User: The target is a DUF2635 domain-containing protein from Enterobacteriaceae, possibly just one domain of it, and the binder is an antibody Fv.

Target: MIKHITPARPDLRVRKQNGDLLAAGGEPLQVNAWWYRREAQGDVIMTEVKKGTASTDSGTQKRTGGEK

Starting binder: VH: QVQLVQSGAEVKKPGASVKVSCKASGYTFTSYLINWMRQAPGQGLEWMGWILPKYGVPTYADKFQGRVTFTLDTSISTAYMELSRLRSDDTAVYYCARDVLSRRLSFIDKWGQGTLVTVSS VL: DVVMTQSPLSLPVTLGQPASISCRSSQSLVDGDGNNRLHWYLQKPGQSPQLLIYLGSNRYWGVPDRFSGSGSGTDFTLKISRVEAEDVGVYYCMQNLDDHFTFGQGTKLEIK

Computed backbone of the complex, before any changes:
């Protein structure tokens, strides 16, 4: 499963498992134990990756309200 | 008071499996990681992996991937470690331990009493 | 995985004298907040390990102040200012930077 994973604060330096820094604006990444632990520690926020235009929700998908 | 109480010693034959239990008390079980370690006789500590009770997500050390399984029963605040296809060099004391999971902090602070697993033909 | 190397592996000490144990990692243990993800444990004979020092230099609750941790990055030291009989056991350093934890080999402290 892919989610958009973002540092919990804009100035927080969060490392990926390979040692690289997580992009400050977040990036779409495969969710795994590394990210579940970072979320549980309050280091990252996981959100659904948007599909197509306009949609900002996931879960049930196809909700409107996308943003540009 | 925080306690981690493990199941009793086991004697197994090569090829069998063993399942060790670890019952937690005195804290909110889902707010901490559970780590598993082992220590062969006369040897140092070896990390086997951890499980995050909040999500039921395990991580295994490469050496044990494919042979070890971590599970939970959160209704009784209990973690389990099952090691399959046992060999004589799996003879060790097995420990569970909790990991303090706070913002940007993590370290193992409380250990179970250990469970001796003896694998002999 | 990160390799943790302790020295010495055997440490005979006279009661009341200082002791020093070194731990070196194969890569930096500094996390994104600048913390050293290095911890020290004591395993007394016949007991489970107990935490002494976390994050390089912080004494855990109830640990006597004769124990201190120092170092940063890849080189860490545990010191005991005056060794007491109850300090006998095996000391381990452990790193948890990358969620695949590793222990040093252990240092056996004995009273000579």
């Amino acid at each position: 499963m892919i989610k958009h994973i973002t540092p919990a604060r804009p100035d927080l330096r969060v490392r990926k498992q390979n040692g690289d820094l997580l992009a400050a604006g977040g990036e779409p990444l495969q969710v795994n134990a590394w990210w579940y632990r970072r979320e549980a520690q309050g280091d990252v926020i996981m959100t659904e990756v948007k599909k197509g235009t306009a949609s900002t929700d996931s879960g049930t998908q196809k909700r409107t309200g996308g943003e540009k | 008071q925080v306690q981690l109480v493990q199941s009793g010693a086991e004697v197994k034959k090569p090829g069998a499996s063993v399942k060790v239990s670890c019952k937690a008390s005195g804290y909110t079980f889902t707010s901490y990681l559970i780590n598993w370690m082992r220590q062969a006789p006369g040897q140092g500590l070896e990390w086997m992996g951890w499980i995050l009770p909040k999500y039921g997500v395990p991580t295994y050390a490469d050496k044990f991937q494919g042979r070890v399984t971590f599970t939970l029963d959160t209704s009784i605040s209990t973690a389990y470690m099952e090691l399959s296809r046992l060999r004589s060099d799996d003879t060790a004391v097995y420990y569970c331990a909790r990991d303090v999971l706070s913002r940007r902090l993590s370290f193992i602070d409380k250990w179970g009493q250990g469970t001796l697993v003896t694998v002999s033909s | 995985d990160v390799v943790m190397t302790q020295s010495p592996l055997s440490l005979p000490v006279t009661l009341g004298q200082p002791a020093s144990i070194s731990c070196r990692s194969s890569q930096s243990l500094v996390d994104g907040d600048g913390n050293n993800r290095l911890h020290w444990y004591l395993q007394k004979p016949g007991q489970s390990p107990q935490l002494l020092i976390y994050l390089g230099s912080n004494r855990y609750w109830g640990v006597p102040d004769r124990f201190s941790g120092s170092g940063s990055g890849t080189d860490f030291t545990l010191k005991i200012s005056r060794v007491e009989a109850e300090d006998v056991g095996v000391y381990y350093c452990m790193q948890n930077l990358d969620d695949h934890f590793t222990f040093g080999q252990g240092t056996k402290l004995e009273i000579k």

What is the site like?

Advisor: It covers a target helix from Ala33 to Gln41, plus loop residues Arg9, Leu12, Arg13, Arg15, Gly42 and Asp43. None of these binders has been made or assayed, so all structures and binding effects are predictions. Numbering is sequential along each chain, and each variant is built on and compared with the template, the best design so far.

User: What does VH L105N + VL G32D do?

Advisor: The start has no reliable pose, so the old contacts in CDR-H3 and CDR-L1 are unknown. Computed binding goes up sharply, and this variant becomes the template. VL Asp32 forms salt bridges with target Arg13 and Arg15, while VH Asn105 finds no lasting partner. Charge pairing plausibly helps, but neither substitution is isolated.

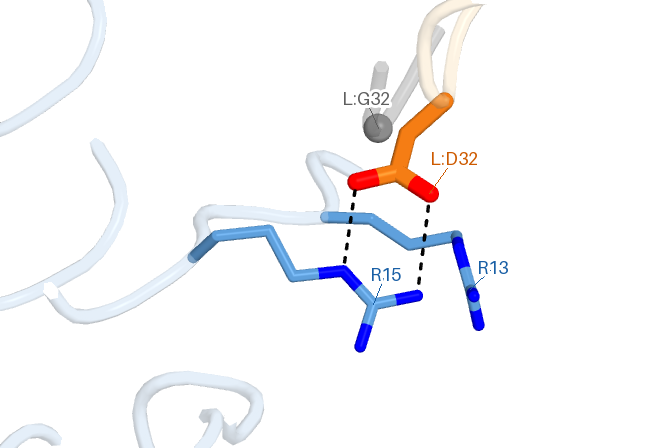
VL G32D with target Arg13 and Arg15, the old side chain in gray, the new in orange and target residues in blue. Here and below, any dashes link polar atoms that lie close in one sampled model; a bond that most other predictions lack is treated as absent in the text.

User: And VH L33E + VL F101I?

Advisor: VH Leu33 in CDR-H1 rests against target Arg37, which VL Phe101 in CDR-L3 only grazes. Computed binding holds about level, so the template stays. VH Glu33 makes a salt bridge to that arginine, and VL Ile101 has no persistent contact. The new charge pair may merely offset lost packing.

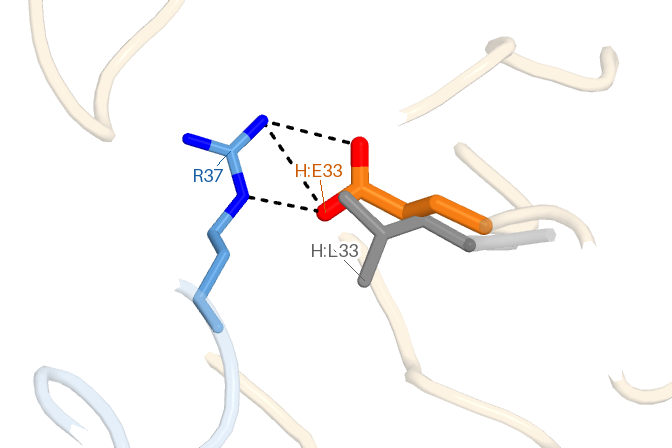
VH L33E beside target Arg37.

User: What about VH L101F + VL D99E?

Advisor: VH Leu101 in CDR-H3 lies against target Ala40 and Gln41. VL Asp99 in CDR-L3 touches target Trp34 and forms salt bridges with Arg37 and Arg38. The predicted loss is large, with no dependable pose. Both substitutions keep the chemistry but add size, so crowding at either position is possible.

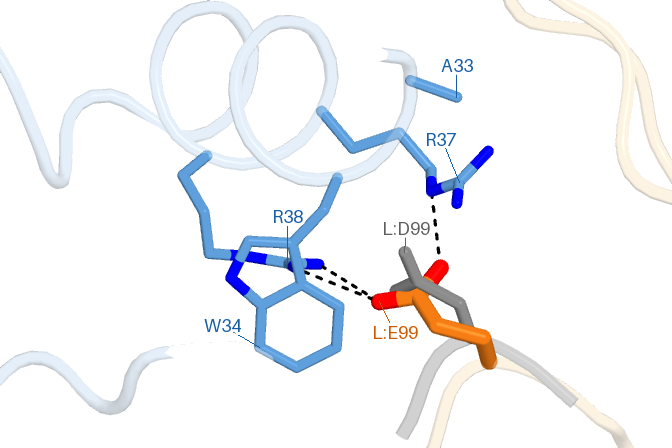
VL D99E with target Ala33, Trp34, Arg37 and Arg38.

User: How does VH S102R fare?

Advisor: This CDR-H3 serine just brushes target Gln41. The modelled interface is about as good as before, and the substitution is not kept. Arginine also only brushes Gln41, apparently adding little, while VL Asp32 loses its packing against target Arg13.

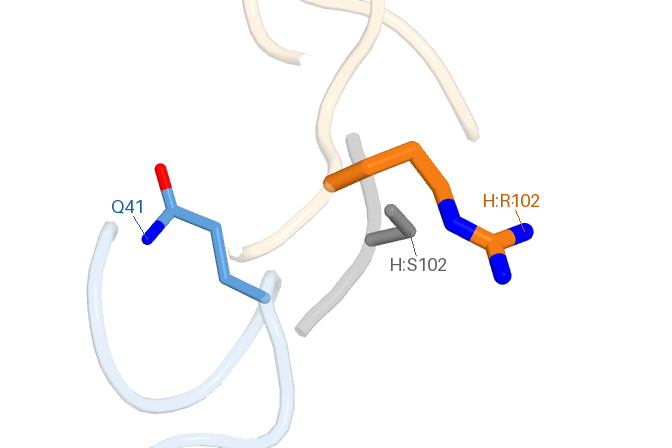
VH S102R near target Gln41.

User: What happens with VH V57L + VH R103S?

Advisor: VH Val57 in CDR-H2 sits against target Ala33 and Tyr36, and VH Arg103 in CDR-H3 against target Leu12. Computed binding drops steeply, and the binder cannot be placed reliably. Leucine may crowd the helix, or serine may give up useful loop contact.

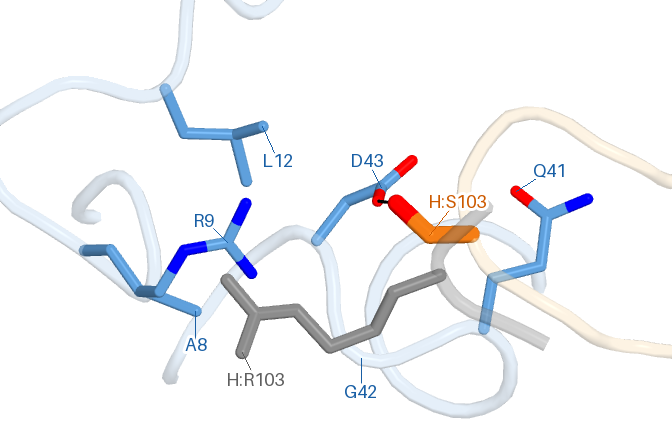
VH R103S with target Arg9, Leu12 and Gln41 to Asp43.

User: And VH W50D + VH V57L?

Advisor: VH Trp50 in CDR-H2 covers target Ala33 and Arg37, and VH Val57 meets target Ala33 and Tyr36. The modelled interface deteriorates badly, leaving no trustworthy pose. Losing the aromatic surface is a plausible cause, but this variant shares V57L with the previous one, so the leucine is also suspect.

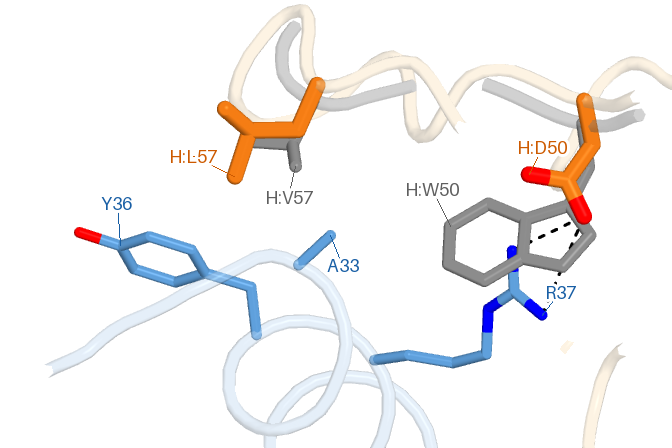
VH W50D + VH V57L with target Ala33, Tyr36 and Arg37.

User: What does VH L33A do?

Advisor: The leucine leans on target Arg37. There is a clear predicted gain, making this the template. The pose shifts: alanine hardly reaches Arg37, VH Leu52 moves from target Ala40 onto Arg37, and VL Asp99 loses its bridge to that arginine. A smaller side chain may let the helix settle more comfortably.

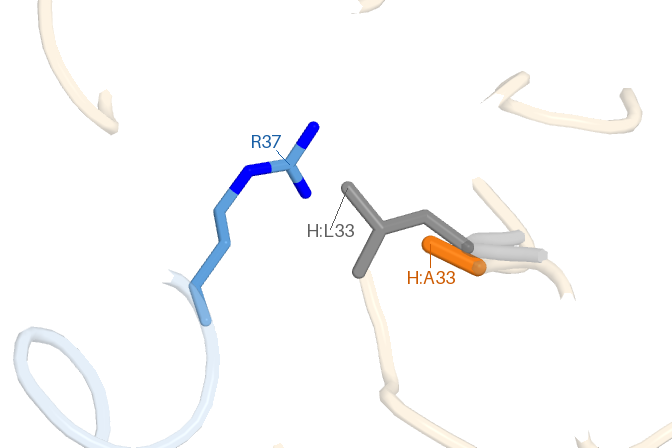
VH L33A beside target Arg37.

User: How about VH R103Q?

Advisor: VH Arg103 now sits near the like charge of target Arg9 and hydrogen-bonds to the target backbone at Gln41 and Gly42. Computed binding is essentially unchanged, so arginine stays. Glutamine keeps those bonds, hydrogen-bonds to target Arg9 and touches Leu12. That looks favorable, and the contacts do not explain the lack of gain.

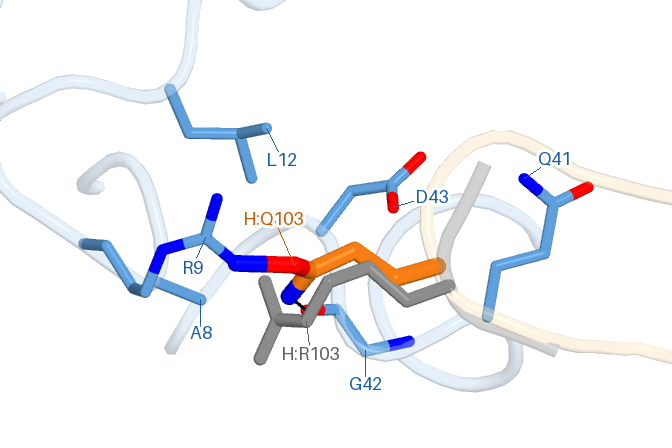
VH R103Q with target Arg9, Leu12, Gln41 and Gly42.

User: And VL D99F?

Advisor: In this template the aspartate touches target Trp34 and pairs with Arg38. Computed binding goes down. Phenylalanine spreads over target Trp34, Arg37, Arg38 and Gln41, while VL Asp32 trades its bridges with target Arg13 and Arg15 for Arg38. Broader packing apparently cannot replace the original charge pairing.

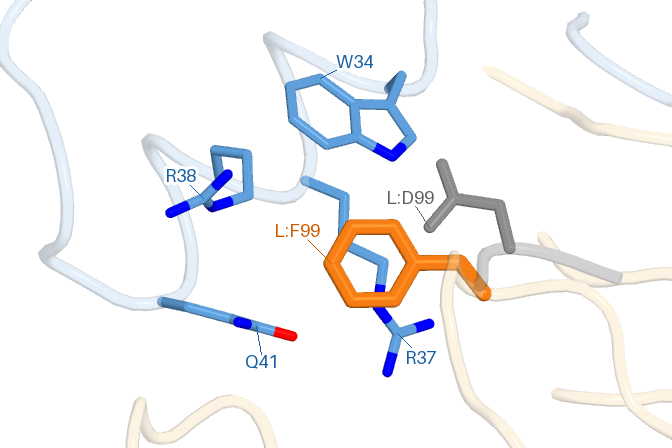
VL D99F with target Trp34, Arg37, Arg38 and Gln41, the old binder overlaid on the new pose.

User: What comes of VL D99N + VL F101V?

Advisor: VL Asp99 meets target Trp34 and Arg38, and VL Phe101 skims target Arg37. A large predicted loss follows, without a credible pose. Asparagine keeps roughly the shape but lacks the charge, which may be the cause, though the smaller valine could also leave CDR-L3 less supported.

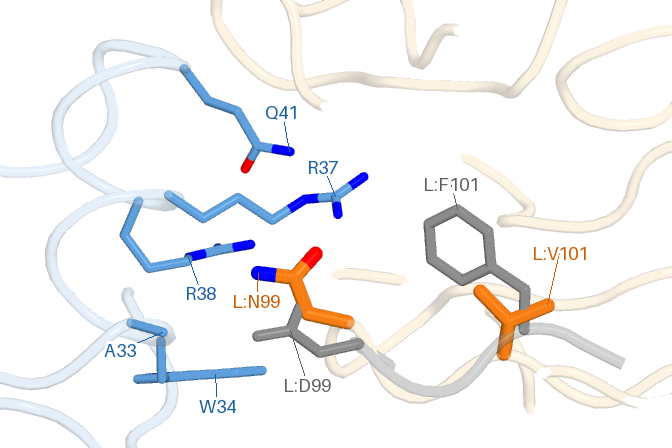
VL D99N + VL F101V with target Trp34, Arg37, Arg38 and Gln41.

User: What about VH S102R on the current template?

Advisor: The serine still makes only glancing contact with target Gln41. The modelled interface improves, and this variant becomes the template. VH Arg102 hydrogen-bonds through its backbone to Gln41, and VH Tyr55 gains packing against target Glu39. VL Asp99 regains its bridge to target Arg37, while VL Asp32 loses its bridge to target Arg13. Since the same substitution is neutral without VH L33A, the benefit probably depends on the shifted pose.

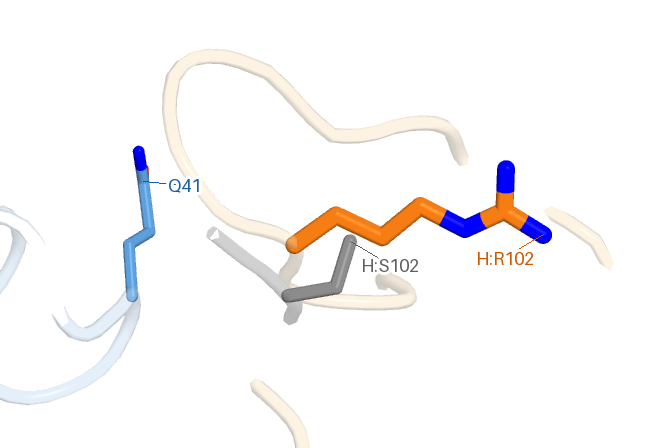
VH S102R alongside target Gln41.

User: How does VH L101Q fare?

Advisor: The leucine nestles against target Ala40 and Gln41. Computed binding falls a long way. Glutamine only grazes those residues and Arg37, VH Arg102 loses its backbone bond, and VH Arg104 comes off target Leu12. This patch seems to need a snug nonpolar side chain, which may also position the rest of CDR-H3.

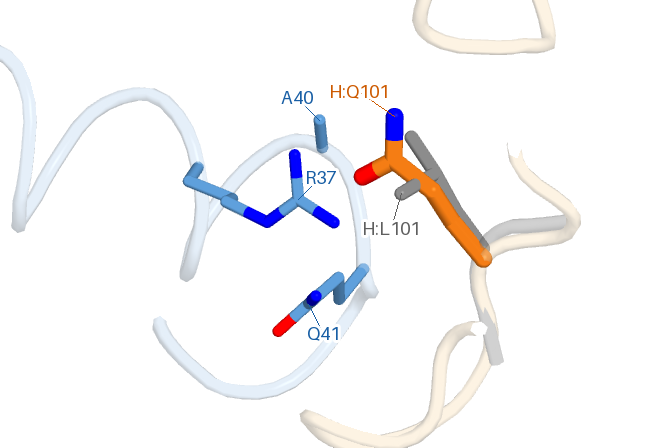
VH L101Q with target Arg37, Ala40 and Gln41, the old binder overlaid on the new pose.

User: And VH W50Q + VH N105S?

Advisor: VH Trp50 lies over target Ala33 and Arg37, while VH Asn105 scarcely reaches target Gln41. The modelled interface deteriorates severely. VH Gln50 hydrogen-bonds to target Arg37, and VH Ser105 remains marginal. A hydrogen bond is probably a poor exchange for the broad ring, although the two effects cannot be separated.

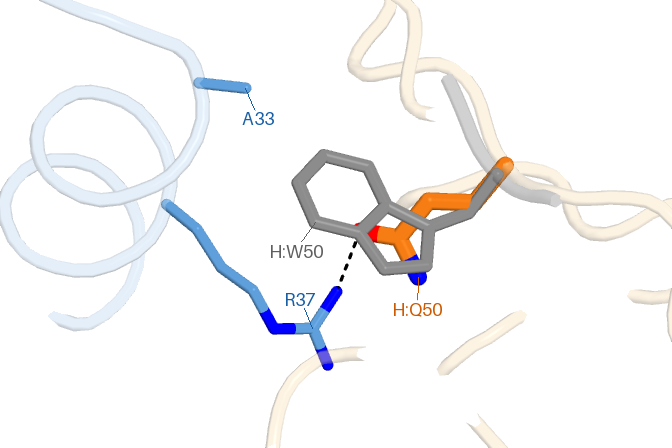
VH W50Q with target Ala33 and Arg37.

User: What happens with VH R103T + VL D32Q?

Advisor: VH Arg103 lies near target Arg9, touches Leu12 and bonds backbone to backbone with Gln41. VL Asp32 pairs with target Arg15. The result is a predicted loss. VH Thr103 hydrogen-bonds to target Asp43 and the Gln41 backbone, while VL Gln32 hydrogen-bonds with target Arg13 and rests against Arg15. The salt bridge disappears, as do backbone bonds from VH Arg102 and Arg104, and either loss could outweigh the new contacts.

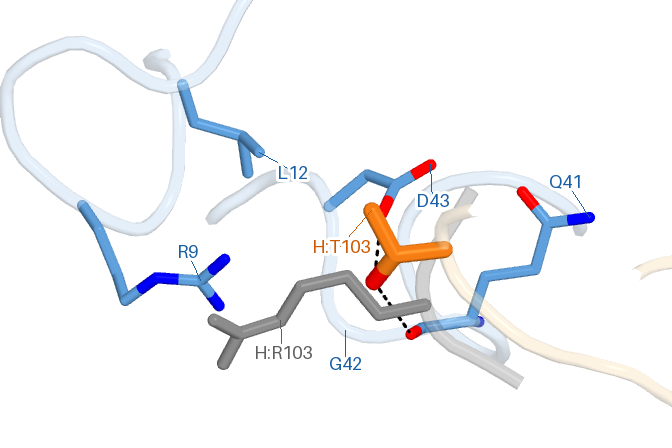
VH R103T with target Arg9, Leu12, Gln41 and Asp43.

User: What does VH L52Y do?

Advisor: This CDR-H2 leucine fits against target Tyr36 and Arg37. Computed binding plunges, and no reliable pose emerges. Tyrosine is probably too bulky so close to the helix.

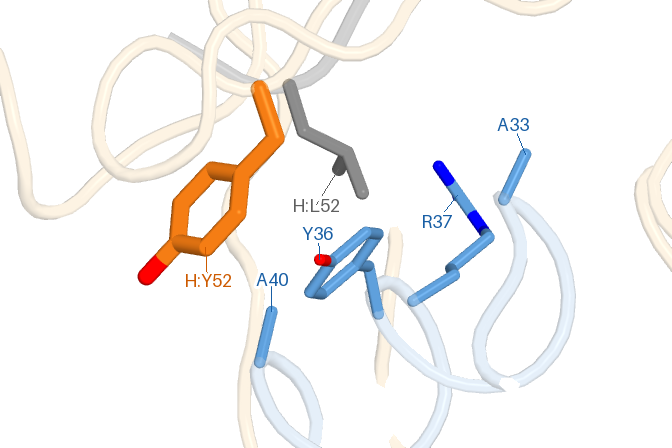
VH L52Y with target Ala33, Tyr36, Arg37 and Ala40.

User: How about VH Y55N + VL D99T?

Advisor: VH Tyr55 in CDR-H2 lies across target Tyr36, Glu39 and Ala40, hydrogen-bonding to Glu39. VL Asp99 touches target Trp34 and bridges Arg37 and Arg38. The predicted loss is heavy, and the pose is uncertain. Removing the ring, the charge or both could account for it.

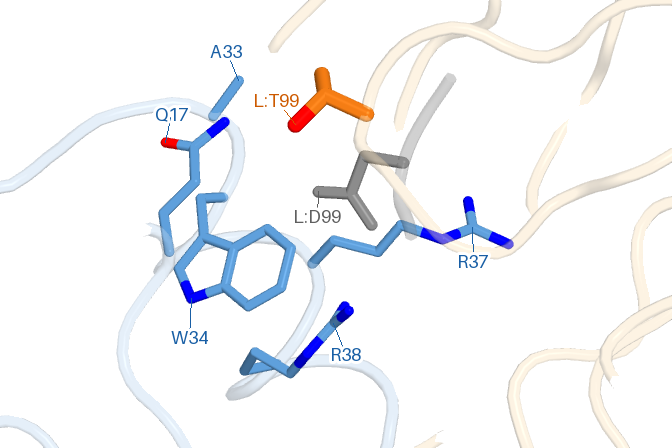
VL D99T with target Trp34, Arg37 and Arg38.

User: And VH R102N + VL D99Y?

Advisor: The VH Arg102 backbone bonds to target Gln41, and VL Asp99 engages target Trp34, Arg37 and Arg38. The modelled interface deteriorates greatly. In a shifted pose, VH Asn102 hardly meets target Gln41, VL Tyr99 keeps only target Trp34, and VL Asp32 switches from target Arg15 to Arg38. The resemblance to VL D99F suggests that the missing charge contributes, though R102N may too.

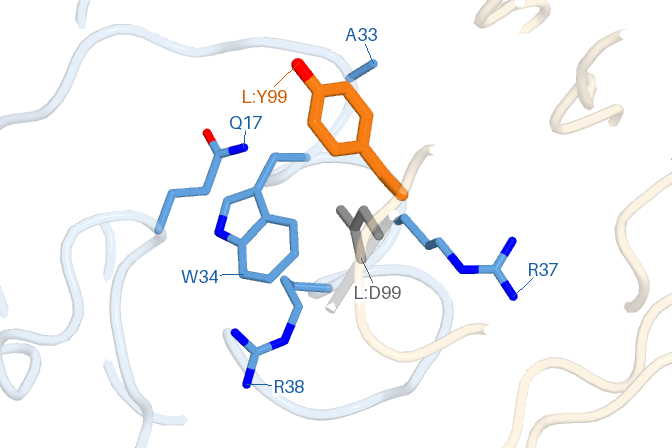
VL D99Y with target Trp34, Arg37 and Arg38.

User: Which design comes out best overall?

Advisor: The template carrying VH L33A + VH S102R + VH L105N + VL G32D. Its computed binding is far above that of the start, and its interface is predicted with confidence.

Its sequence: VH: QVQLVQSGAEVKKPGASVKVSCKASGYTFTSYAINWMRQAPGQGLEWMGWILPKYGVPTYADKFQGRVTFTLDTSISTAYMELSRLRSDDTAVYYCARDVLRRRNSFIDKWGQGTLVTVSS VL: DVVMTQSPLSLPVTLGQPASISCRSSQSLVDDDGNNRLHWYLQKPGQSPQLLIYLGSNRYWGVPDRFSGSGSGTDFTLKISRVEAEDVGVYYCMQNLDDHFTFGQGTKLEIK

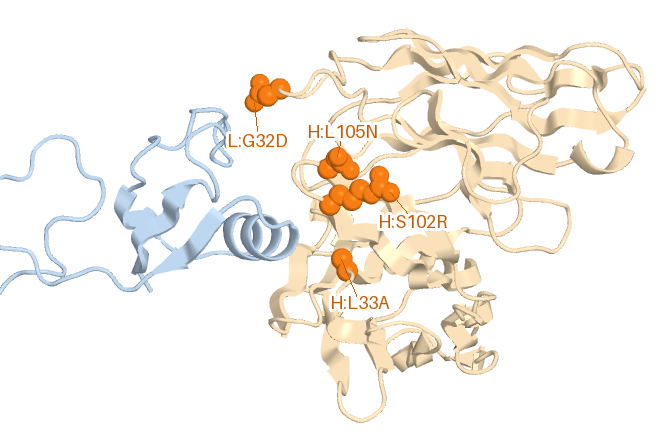
The whole final complex, target in pale blue and binder in pale orange, with side chains that differ from the start as orange spheres.

User: What does this target want from a binder?

Advisor: The predictions favor close-fitting aromatic and nonpolar side chains along the target helix: VH Trp50, Leu52, Tyr55, Val57 and Leu101. The evidence is cleanest for the two leucines, since the others change only in pairs.

They also favor acids facing the target's arginines. VL Asp99 pairs with target Arg37 and Arg38, VL Asp32 with target Arg15, and the unvaried VH Asp99 with target Arg37, to which VH Ser106 also hydrogen-bonds.

A small alanine is preferred at VH position 33, and with it arginine at VH 102. The backbone of VH 102 to 104 holds target Gln41 and Asp43, and VH 103 tolerates glutamine in the template where it is tried.

The predictions argue against a bulky ring at VH 52, a polar side chain at VH 101 and removing the charge at VL 99, even in exchange for more packing. Less certainly, they discourage replacing the CDR-H2 aromatics or enlarging VH Val57.